The target was an E3 ubiquitin-protein ligase.

Target sequence: MHVSRDRSSLPGYERYGTIVISYYIPSGQQGDEHPNPGKPYQGASRIAYLPDTQEGNKVLKLLDRAFKQRLTFTIGRSSTTGQNNVVTWNDIHHKTSRDGGPTHYGYPDPDYLKRVQDELKAKGIY

Starting nanobody, numbered sequentially along the chain: DVQLQESGGGLVQAGGSLRLSCAASGSILKFEELGWWRQAPGKEREFVARIDGKGDKVLADSVKGRFTISIDSAENTLALQMNRLKPEDTAVYYCFAASRNMYWGQGTQVTVSS

Folding the sequences together gives this model.
Amino acid sequence: MHVSRDRSSLPGYERYGTIVISYYIPSGQQGDEHPNPGKPYQGASRIAYLPDTQEGNKVLKLLDRAFKQRLTFTIGRSSTTGQNNVVTWNDIHHKTSRDGGPTHYGYPDPDYLKRVQDELKAKGIY
Amino acid sequence: DVQLQESGGGLVQAGGSLRLSCAASGSILKFEELGWWRQAPGKEREFVARIDGKGDKVLADSVKGRFTISIDSAENTLALQMNRLKPEDTAVYYCFAASRNMYWGQGTQVTVSS
């Protein structure tokens, strides 16, 4: 998990910069905690966006804790490709686009920061 | 399906320069983020630079002032100009492109000799 910041603004946060989160999960072999122990899994790379606001930075700290506790991703079936044994999101929704609104996984989405905090709380991260 | 291909790597003496290029199978202007990461032997892959669709650039502190990232829309390529190279810059350099998903190239080896 790598964090960087830029001065570009997200829709709905025009006076603020952007927090850019990059995840790199290499491919590997499933352990006993995974659905198919001993089988390979396909890794994933993901990029996600938060507004550089007080609330955005709070969410960043919670996401960092979730990642360190191995709660951010799981191994399952990709809803996009149908492929099994791939790293996928573990019910903690990320904005993977800067724009296009909620239907495009982007901004503006005024309630997103509250919703993701509720999702994190459901995983014990508060 | 996005395919990325890096070129321009090689062996260079410390203090020298290299220019890396990354070609994409589709228009690179459709991506929200473009950039470079690198991986030295036995180390985790690390961020080098990124540029967004508005032209805003972010470089890692270790390469600021030495590396420049740019887009050549006419050639449909992403470039990384690397100046004043140090042995610590020795790594495989990976191009990436992101728009919801993040795509990687195969990598190009950069070796900086002392």

All structures and binding effects below came from computation, and none has been tested experimentally.

The first mutant had aspartate in place of Glu32 in CDR1 and tyrosine in place of Asp56 in CDR2. Glu32 had rested against the target's Arg98 and hydrogen-bonded to its backbone, close to the like-charged Asp99, while Asp56 had hydrogen-bonded to the target's Ser8. With these swaps, predicted binding held about level. The shorter Asp32 only grazed the target, and Tyr56 lay against the target's Asp6 and Arg7, so new packing may have offset the lost hydrogen bonds. The starting design remained the incumbent.

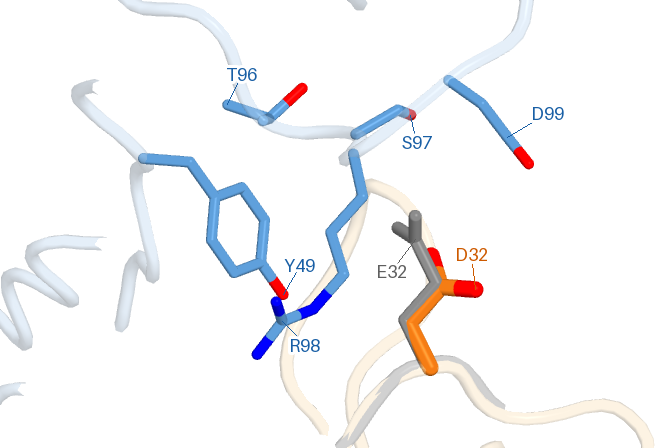
Aspartate in place of Glu32 near the target's Tyr49, Arg98 and Asp99, with the old side chain gray, the new one orange and target residues blue. The close-ups each come from a single predicted structure, whose polar contacts are dashed; some don't hold up in repeat predictions, and the text doesn't count them.

Next came glycine in place of Glu33 and glutamine in place of Arg50. On the target, Glu33 had touched Ile47, hydrogen-bonded to Tyr49 and formed a salt bridge with Arg98. Arg50 had bonded to the target's Ser4, paired with Asp6 and leaned on Val20. Given these swaps, the binder was expected to bind worse, and they were dropped. No reliable bound structure emerged. Both removed a charge used in a salt bridge, a plausible cause, though their effects could not be separated.

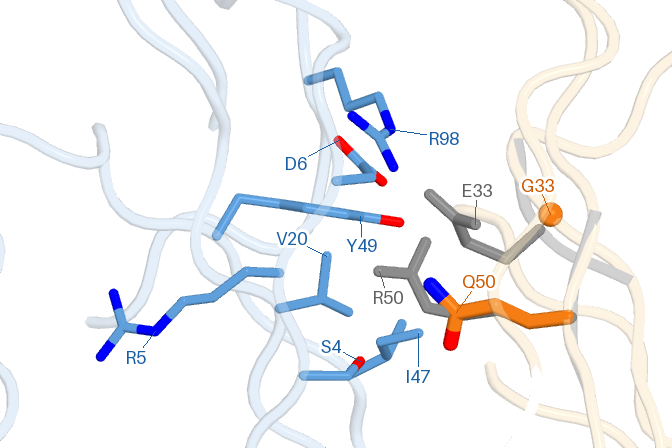
Glutamine in place of Arg50 and glycine in place of Glu33, laid onto the earlier design's pose near the target's Ser4, Asp6, Tyr49 and Arg98.

Another mutant combined aspartate in place of Val58 in CDR2 with tyrosine in place of Arg100 in CDR3. Val58 had only brushed target residues Ser4 to Asp6, and Arg100 had lain against the target's Tyr105. Against the incumbent, the predicted result was a tie. Asp58 hydrogen-bonded to the target's His2 and met Ser4, while Tyr100 settled against its His104. Despite further gains by the binder's Asp56 and Phe96, the added contacts brought no clear benefit, and neither swap was kept.

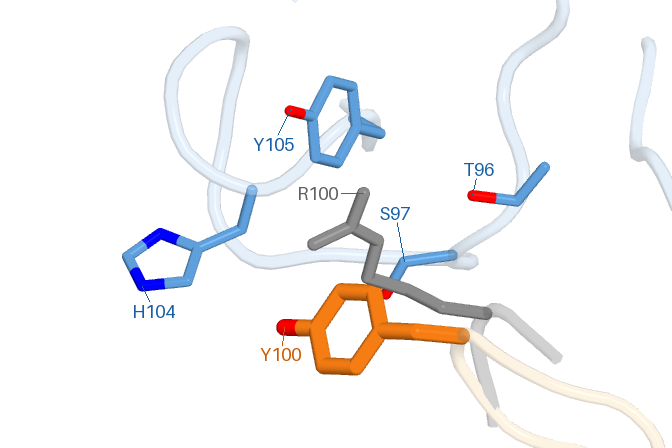
Tyrosine in place of Arg100, with the target's Thr96, Ser97, His104 and Tyr105.

Aspartate in place of Glu32 was then tried alone, shortening the side chain that reached the target's Arg98. Carrying it, the binder was essentially unchanged in predicted binding, so the incumbent stayed. Asp32 made no lasting contact, and the binder's Met102 lost touch with the target's Arg46. Position 32 apparently contributed little in this background.

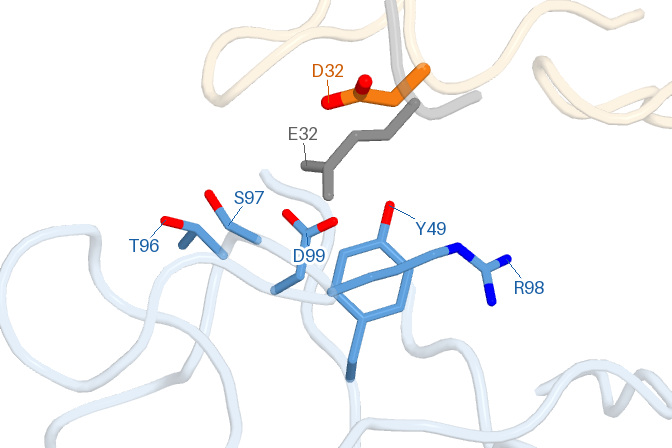
Aspartate in place of Glu32, beside the target's Tyr49, Arg98 and Asp99.

Proline in place of Glu33 altered the residue that engaged the target's Ile47, Tyr49 and Arg98. The predicted consequence was much worse binding, and the swap was discarded. The complex could not be modeled with confidence. Proline offers neither a salt bridge nor a side-chain hydrogen bond, and it restricts the backbone, so lost polar contacts and a distorted CDR1 were both possible causes.

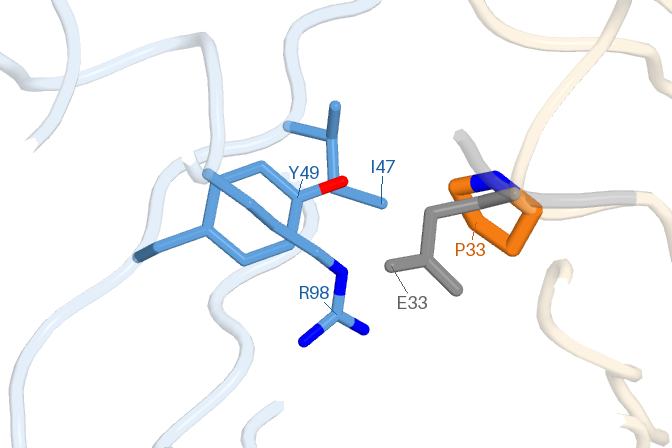
Proline in place of Glu33, with the target's Ile47, Tyr49 and Arg98.

Valine in place of Glu33 was paired with lysine in place of Arg50, changing the salt-bridge partners of the target's Arg98 and Asp6, respectively. With this pair, the binder was predicted to bind far worse, and the incumbent stood. There was no dependable pose to inspect. Lysine preserved the charge at 50, but valine removed the acid at 33, as glycine and proline had. That shared loss made the acid a suspect without clearing the lysine.

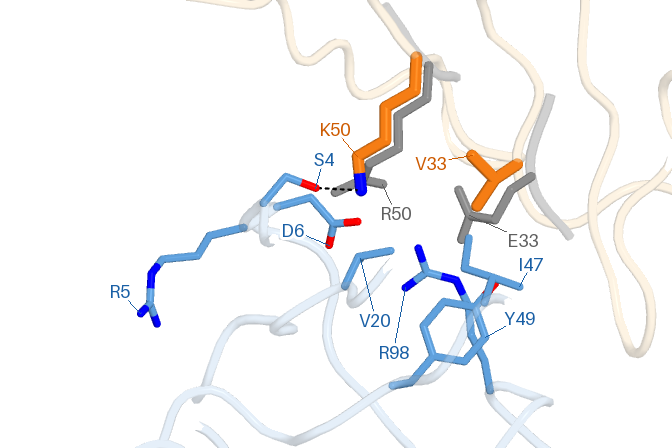
Lysine in place of Arg50 and valine in place of Glu33, near the target's Ser4, Asp6, Tyr49 and Arg98.

The next mutant had aspartate in place of Glu33 and phenylalanine in place of Met102. Glu33 had bonded to the target's Tyr49 and Arg98, and Met102, in CDR3, had covered its Ser45 and Arg46. Against the incumbent, the predicted advantage went to the mutant, which took over. Asp33 kept glutamate's interactions despite sitting near the target's acidic Asp6, and Phe102 met the target's Ser45 and Ile47. The binder's Asp56 gained bonds to the backbone of the target's Arg7 and Ser8, while framework Arg45 lost one to the target's Tyr24. A shorter, less flexible acid may have helped, but neither swap could be credited alone.

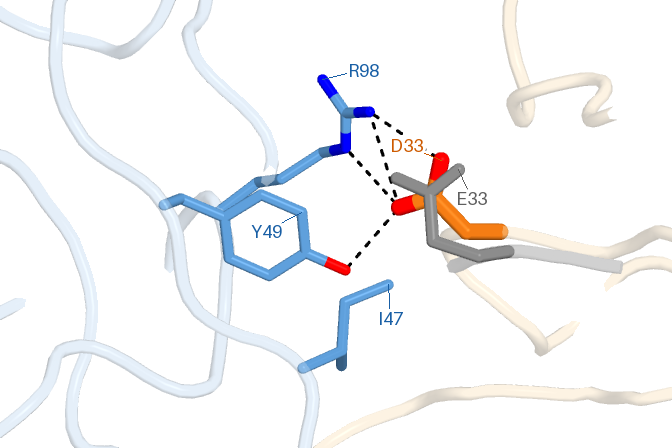
Aspartate in place of Glu33, with the target's Ile47, Tyr49 and Arg98.

Serine in place of Val58 changed a residue that only skimmed the target's Ser4, Arg5 and Asp6. Carrying it, the binder was impaired in predicted binding, so valine stayed. Ser58 just reached Ser4. Nearby, the binder's Asp52 lost its hydrogen bond to the target's Ser8, and Asp56 lost its bond to the target's Arg7 backbone while gaining contact with Asp6. Valine may have helped position CDR2, although aspartate had been tolerated here in an earlier double mutant.

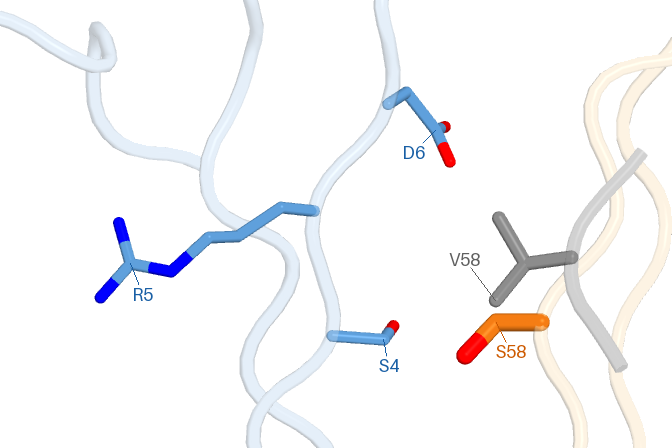
Serine in place of Val58, beside the target's Ser4, Arg5 and Asp6.

Aspartate in place of Glu32 returned, now alongside Asp33 and Phe102. The glutamate had been touching the target's Ser97 and Arg98 and bonding to the Arg98 backbone. This time predicted binding improved, and the mutant became the incumbent. Asp32 retained the Arg98 contact and backbone bond, which it had not managed before. The shorter neighbor at 33 may have let the loop sit differently, a reason to retest neutral swaps when their surroundings change.

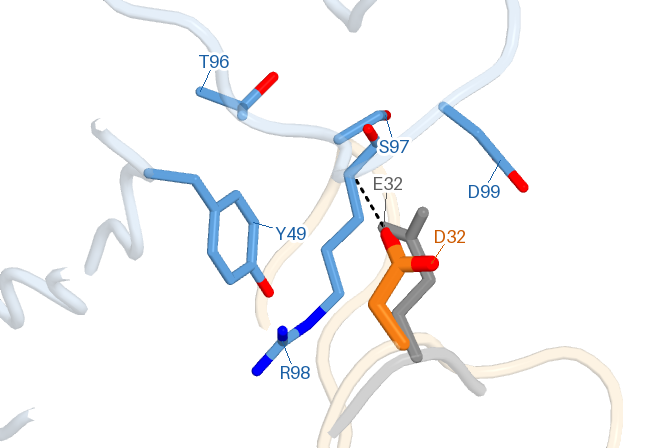
Aspartate in place of Glu32, with the target's Ser97, Arg98 and Asp99.

Glycine in place of Arg100 removed a side chain that lay against the target's Tyr105, at a position whose backbone bonded to the target's Thr96 and Ser97. Given glycine, the binder was expected to bind about the same, and arginine was retained. Gly100 kept the main-chain bond to Thr96, and the binder's Arg45 regained its bond to the target's Tyr24. The backbone seemed to matter more here than the side chain.

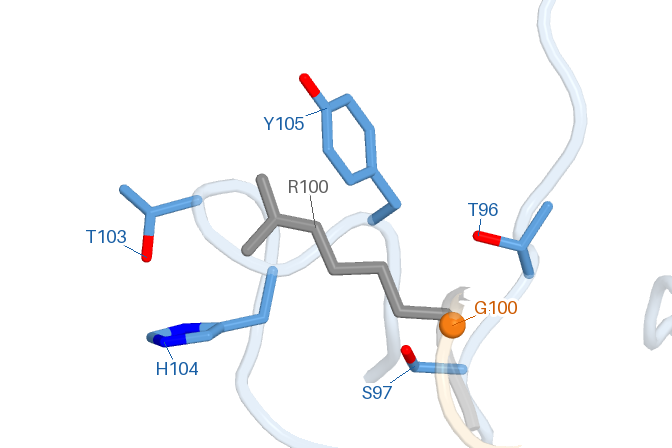
Glycine in place of Arg100, with the target's Thr96, Ser97, His104 and Tyr105.

Tryptophan in place of Phe102 enlarged the ring resting on the target's Ser45, Arg46 and Ile47. Mutant versus incumbent came out roughly even in predicted binding, so nothing changed. Trp102 kept those contacts and also reached the target's Ser22. This stretch of strand apparently had room for more bulk but did not reward it.

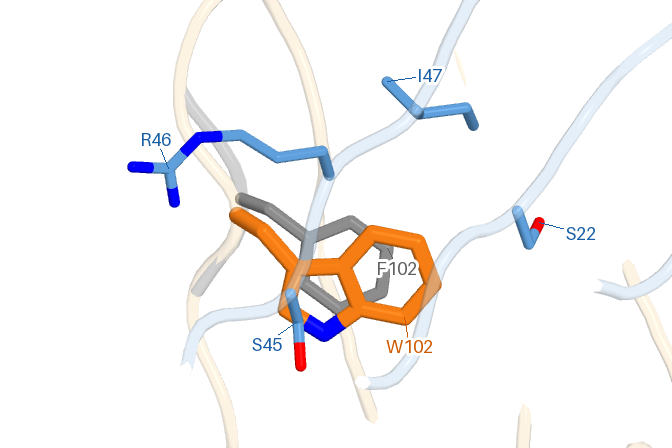
Tryptophan in place of Phe102, with the target's Ser22, Ser45, Arg46 and Ile47.

Threonine in place of Asp52 came together with methionine in place of Phe102. Asp52, in CDR2, had bonded to the target's Ser8 and formed a salt bridge with Arg98, but sat close to the like-charged Asp6. Phe102 had covered the target's Ser45 to Ile47. Carrying both swaps, the binder was improved in predicted binding and became the incumbent. Thr52 kept the Ser8 bond and nestled against Asp6 and Arg98, and the binder's Arg50 also closed in on Asp6. Met102 gave up Ile47, and framework Trp104 left the target's Tyr24. Relieving repulsion may have outweighed the lost salt bridge, though threonine was not tested alone.

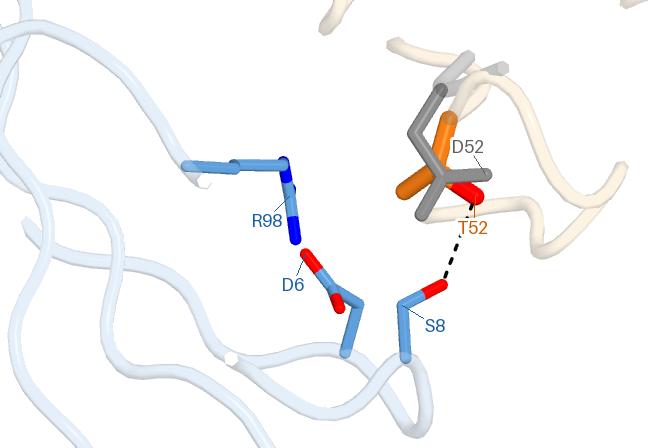
Threonine in place of Asp52, with the target's Asp6, Ser8 and Arg98.

Leucine in place of the binder's Ala98 enlarged a CDR3 residue that sat against the target's Ile47. Predicted binding worsened sharply, and alanine stayed. The modeling found no trustworthy arrangement of the complex. Leucine would suit isoleucine chemically, so the likely problem was space: a methyl group fit where a branched side chain probably did not.

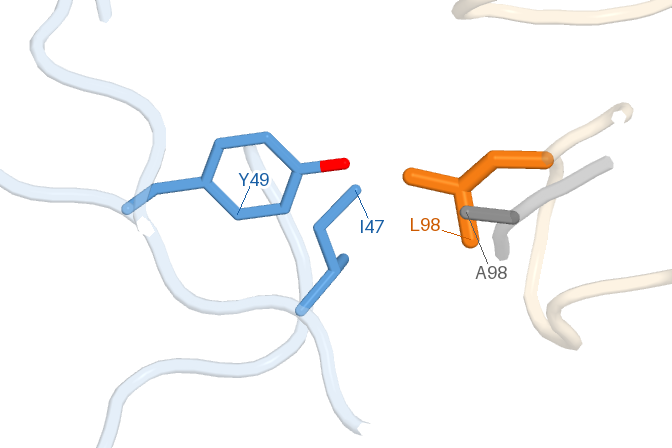
Leucine in place of the binder's Ala98, next to the target's Ile47 and Tyr49.

Lysine in place of Ser99 changed a CDR3 residue that had no consistent contact with the target. Given lysine, the binder was predicted to bind better, and this mutant became the incumbent. Lys99 formed a salt bridge with the target's Asp99, and the binder's Lys54 gained a hydrogen bond to the target's Ser9. The long, positive side chain probably helped by supplying a partner for an acid that had been facing the binder's own Asp32.

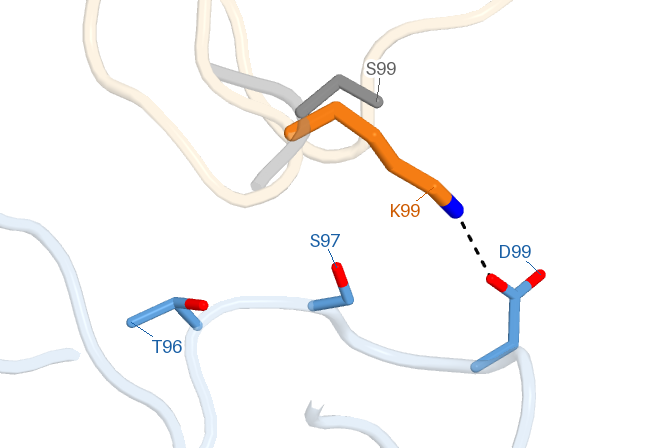
Lysine in place of the binder's Ser99, with the target's Thr96, Ser97 and Asp99.

The following mutant had lysine in place of Arg50 and aspartate in place of Lys54. Arg50 had engaged the target's Ser4, Asp6 and Val20, and Lys54 its Ser9. In predicted binding, the advantage lay with the incumbent, which stayed. Lys50 preserved the Asp6 salt bridge but lost the Ser4 bond and the packing. Asp54 bonded to the target's Ser8, while the binder's Asp56 shifted from Ser8 to Arg7. Arginine's broad guanidinium group may do more than supply charge, although the rearranged loop could also have been responsible.

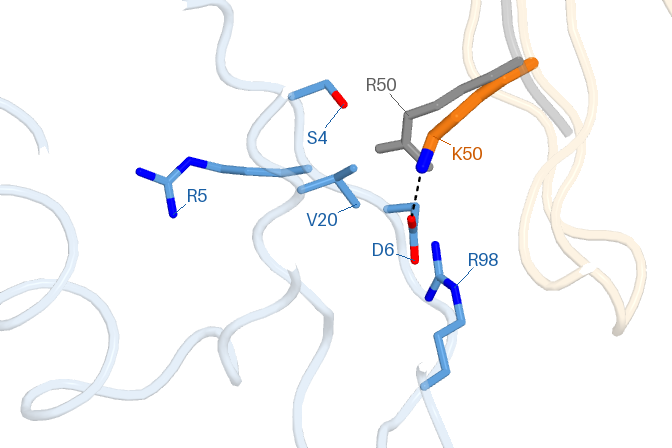
Lysine in place of Arg50, with the target's Ser4, Asp6, Val20 and Arg98.

Asparagine in place of Arg100 shortened a side chain lying along the target's His104 and Tyr105, next to backbone bonds with Thr96 and Ser97. Carrying it, the binder was about unchanged in predicted binding, and the swap was not adopted. Asn100 bonded to Thr96 through both main chain and side chain, and the binder's Lys99 picked up the target's Ser97. As with tyrosine and glycine, side-chain identity seemed to count for little.

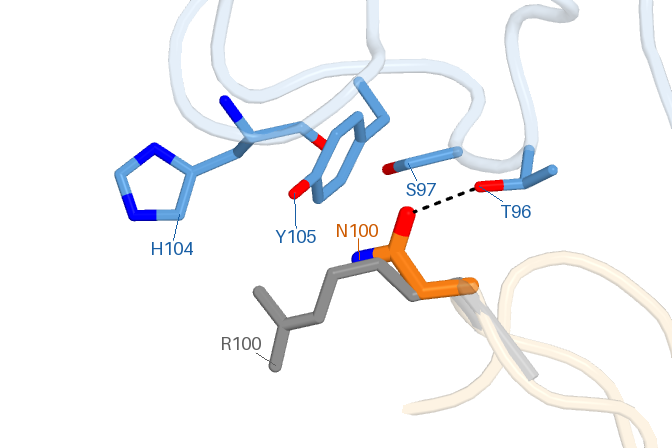
Asparagine in place of Arg100, with the target's Thr96, Ser97, His104 and Tyr105.

Glutamate in place of Asp32 was combined with tryptophan in place of Arg50. Asp32 had bonded to the target's Arg98 backbone, and Arg50 to its Ser4 and Asp6. For this pair, modeled binding deteriorated greatly, leaving the incumbent in place. No convincing complex was obtained. Since earlier designs had accommodated Glu32, the likelier culprit was tryptophan, which is bulky and cannot form a salt bridge with Asp6.

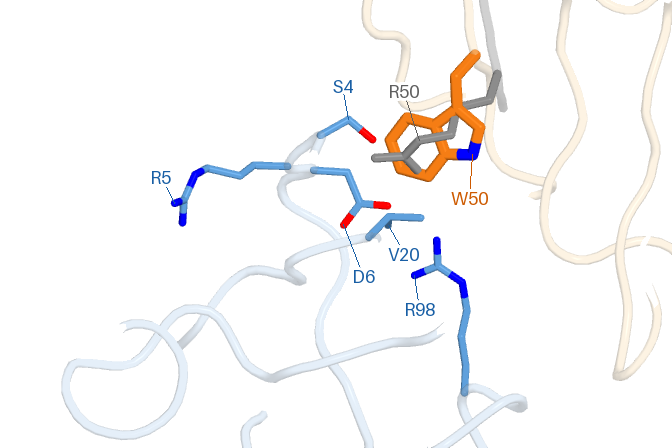
Tryptophan in place of Arg50, with the target's Ser4, Asp6, Val20 and Arg98.

Arginine in place of Thr52 came with leucine in place of the binder's Ala98. Thr52 had fitted among the target's Asp6, Ser8 and Arg98, and alanine had touched its Ile47. Given both, the binder was expected to bind far worse, and neither was kept. The binding pose was left uncertain. Leucine had produced a similar result alone, so this said little about Arg52, although crowding and repulsion by the target's Arg98 were conceivable.

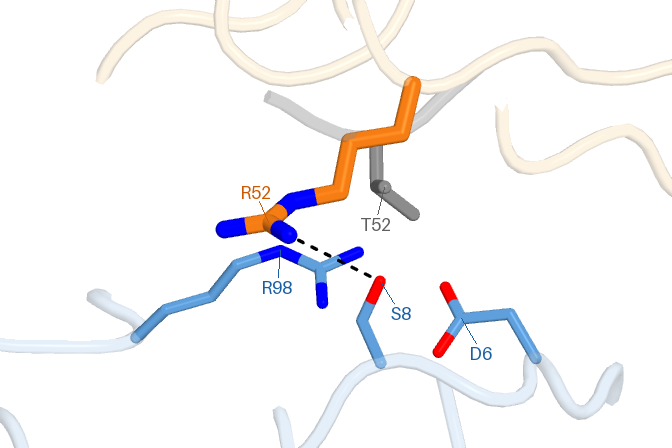
Arginine in place of Thr52, with the target's Asp6, Ser8 and Arg98.

Arginine in place of Lys54 kept the charge of a CDR2 residue that had hydrogen-bonded to the target's Ser9. Against the incumbent, the prediction was a draw, and lysine stayed. Arg54 rested on the target's Ser8 instead, suggesting that one modest contact with this loop could substitute for another.

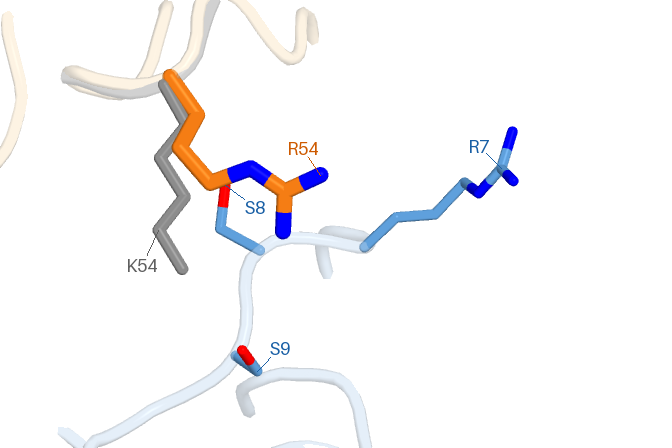
Arginine in place of Lys54, with the target's Arg7, Ser8 and Ser9.

The best design overall carried aspartate in place of both Glu32 and Glu33, threonine in place of Asp52 and lysine in place of Ser99. It was predicted to bind far better than the starting nanobody, with a confidently modeled interface.

Final sequence: DVQLQESGGGLVQAGGSLRLSCAASGSILKFDDLGWWRQAPGKEREFVARITGKGDKVLADSVKGRFTISIDSAENTLALQMNRLKPEDTAVYYCFAAKRNMYWGQGTQVTVSS

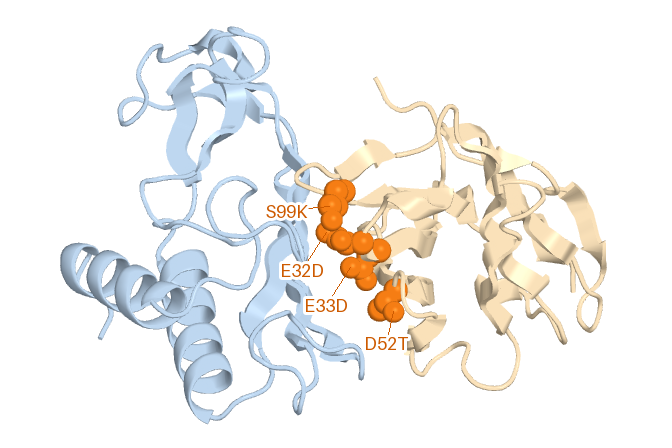
The whole final complex, with the target pale blue, the binder pale orange and side chains that differ from the start as orange spheres.

Taken together, the predictions favored well-placed charges over added bulk. The target's Arg98 and Tyr49 called for an acid at binder position 33, with aspartate at 32 bonding to the Arg98 backbone. The target's Asp6 and Ser4 were best served by arginine at 50, although that position was only varied alongside others. Small, neutral threonine at 52 suited the space between the target's Asp6 and Arg98, and lysine at 99 complemented the target's Asp99.

Around these, the favored binder kept alanine at 98 against the target's Ile47, valine at 58, and Asp56 bonding to the target's Ser8. Framework Trp37, Phe47 and Trp104, never varied, covered the target's His2, Ser22 and Ser45. Position 100 worked mainly through its backbone, 102 accepted methionine or an aromatic ring, and 54 took either lysine or arginine. The predictions argued against removing the acid at 33, replacing Arg50, enlarging Ala98 to leucine or putting serine at 58.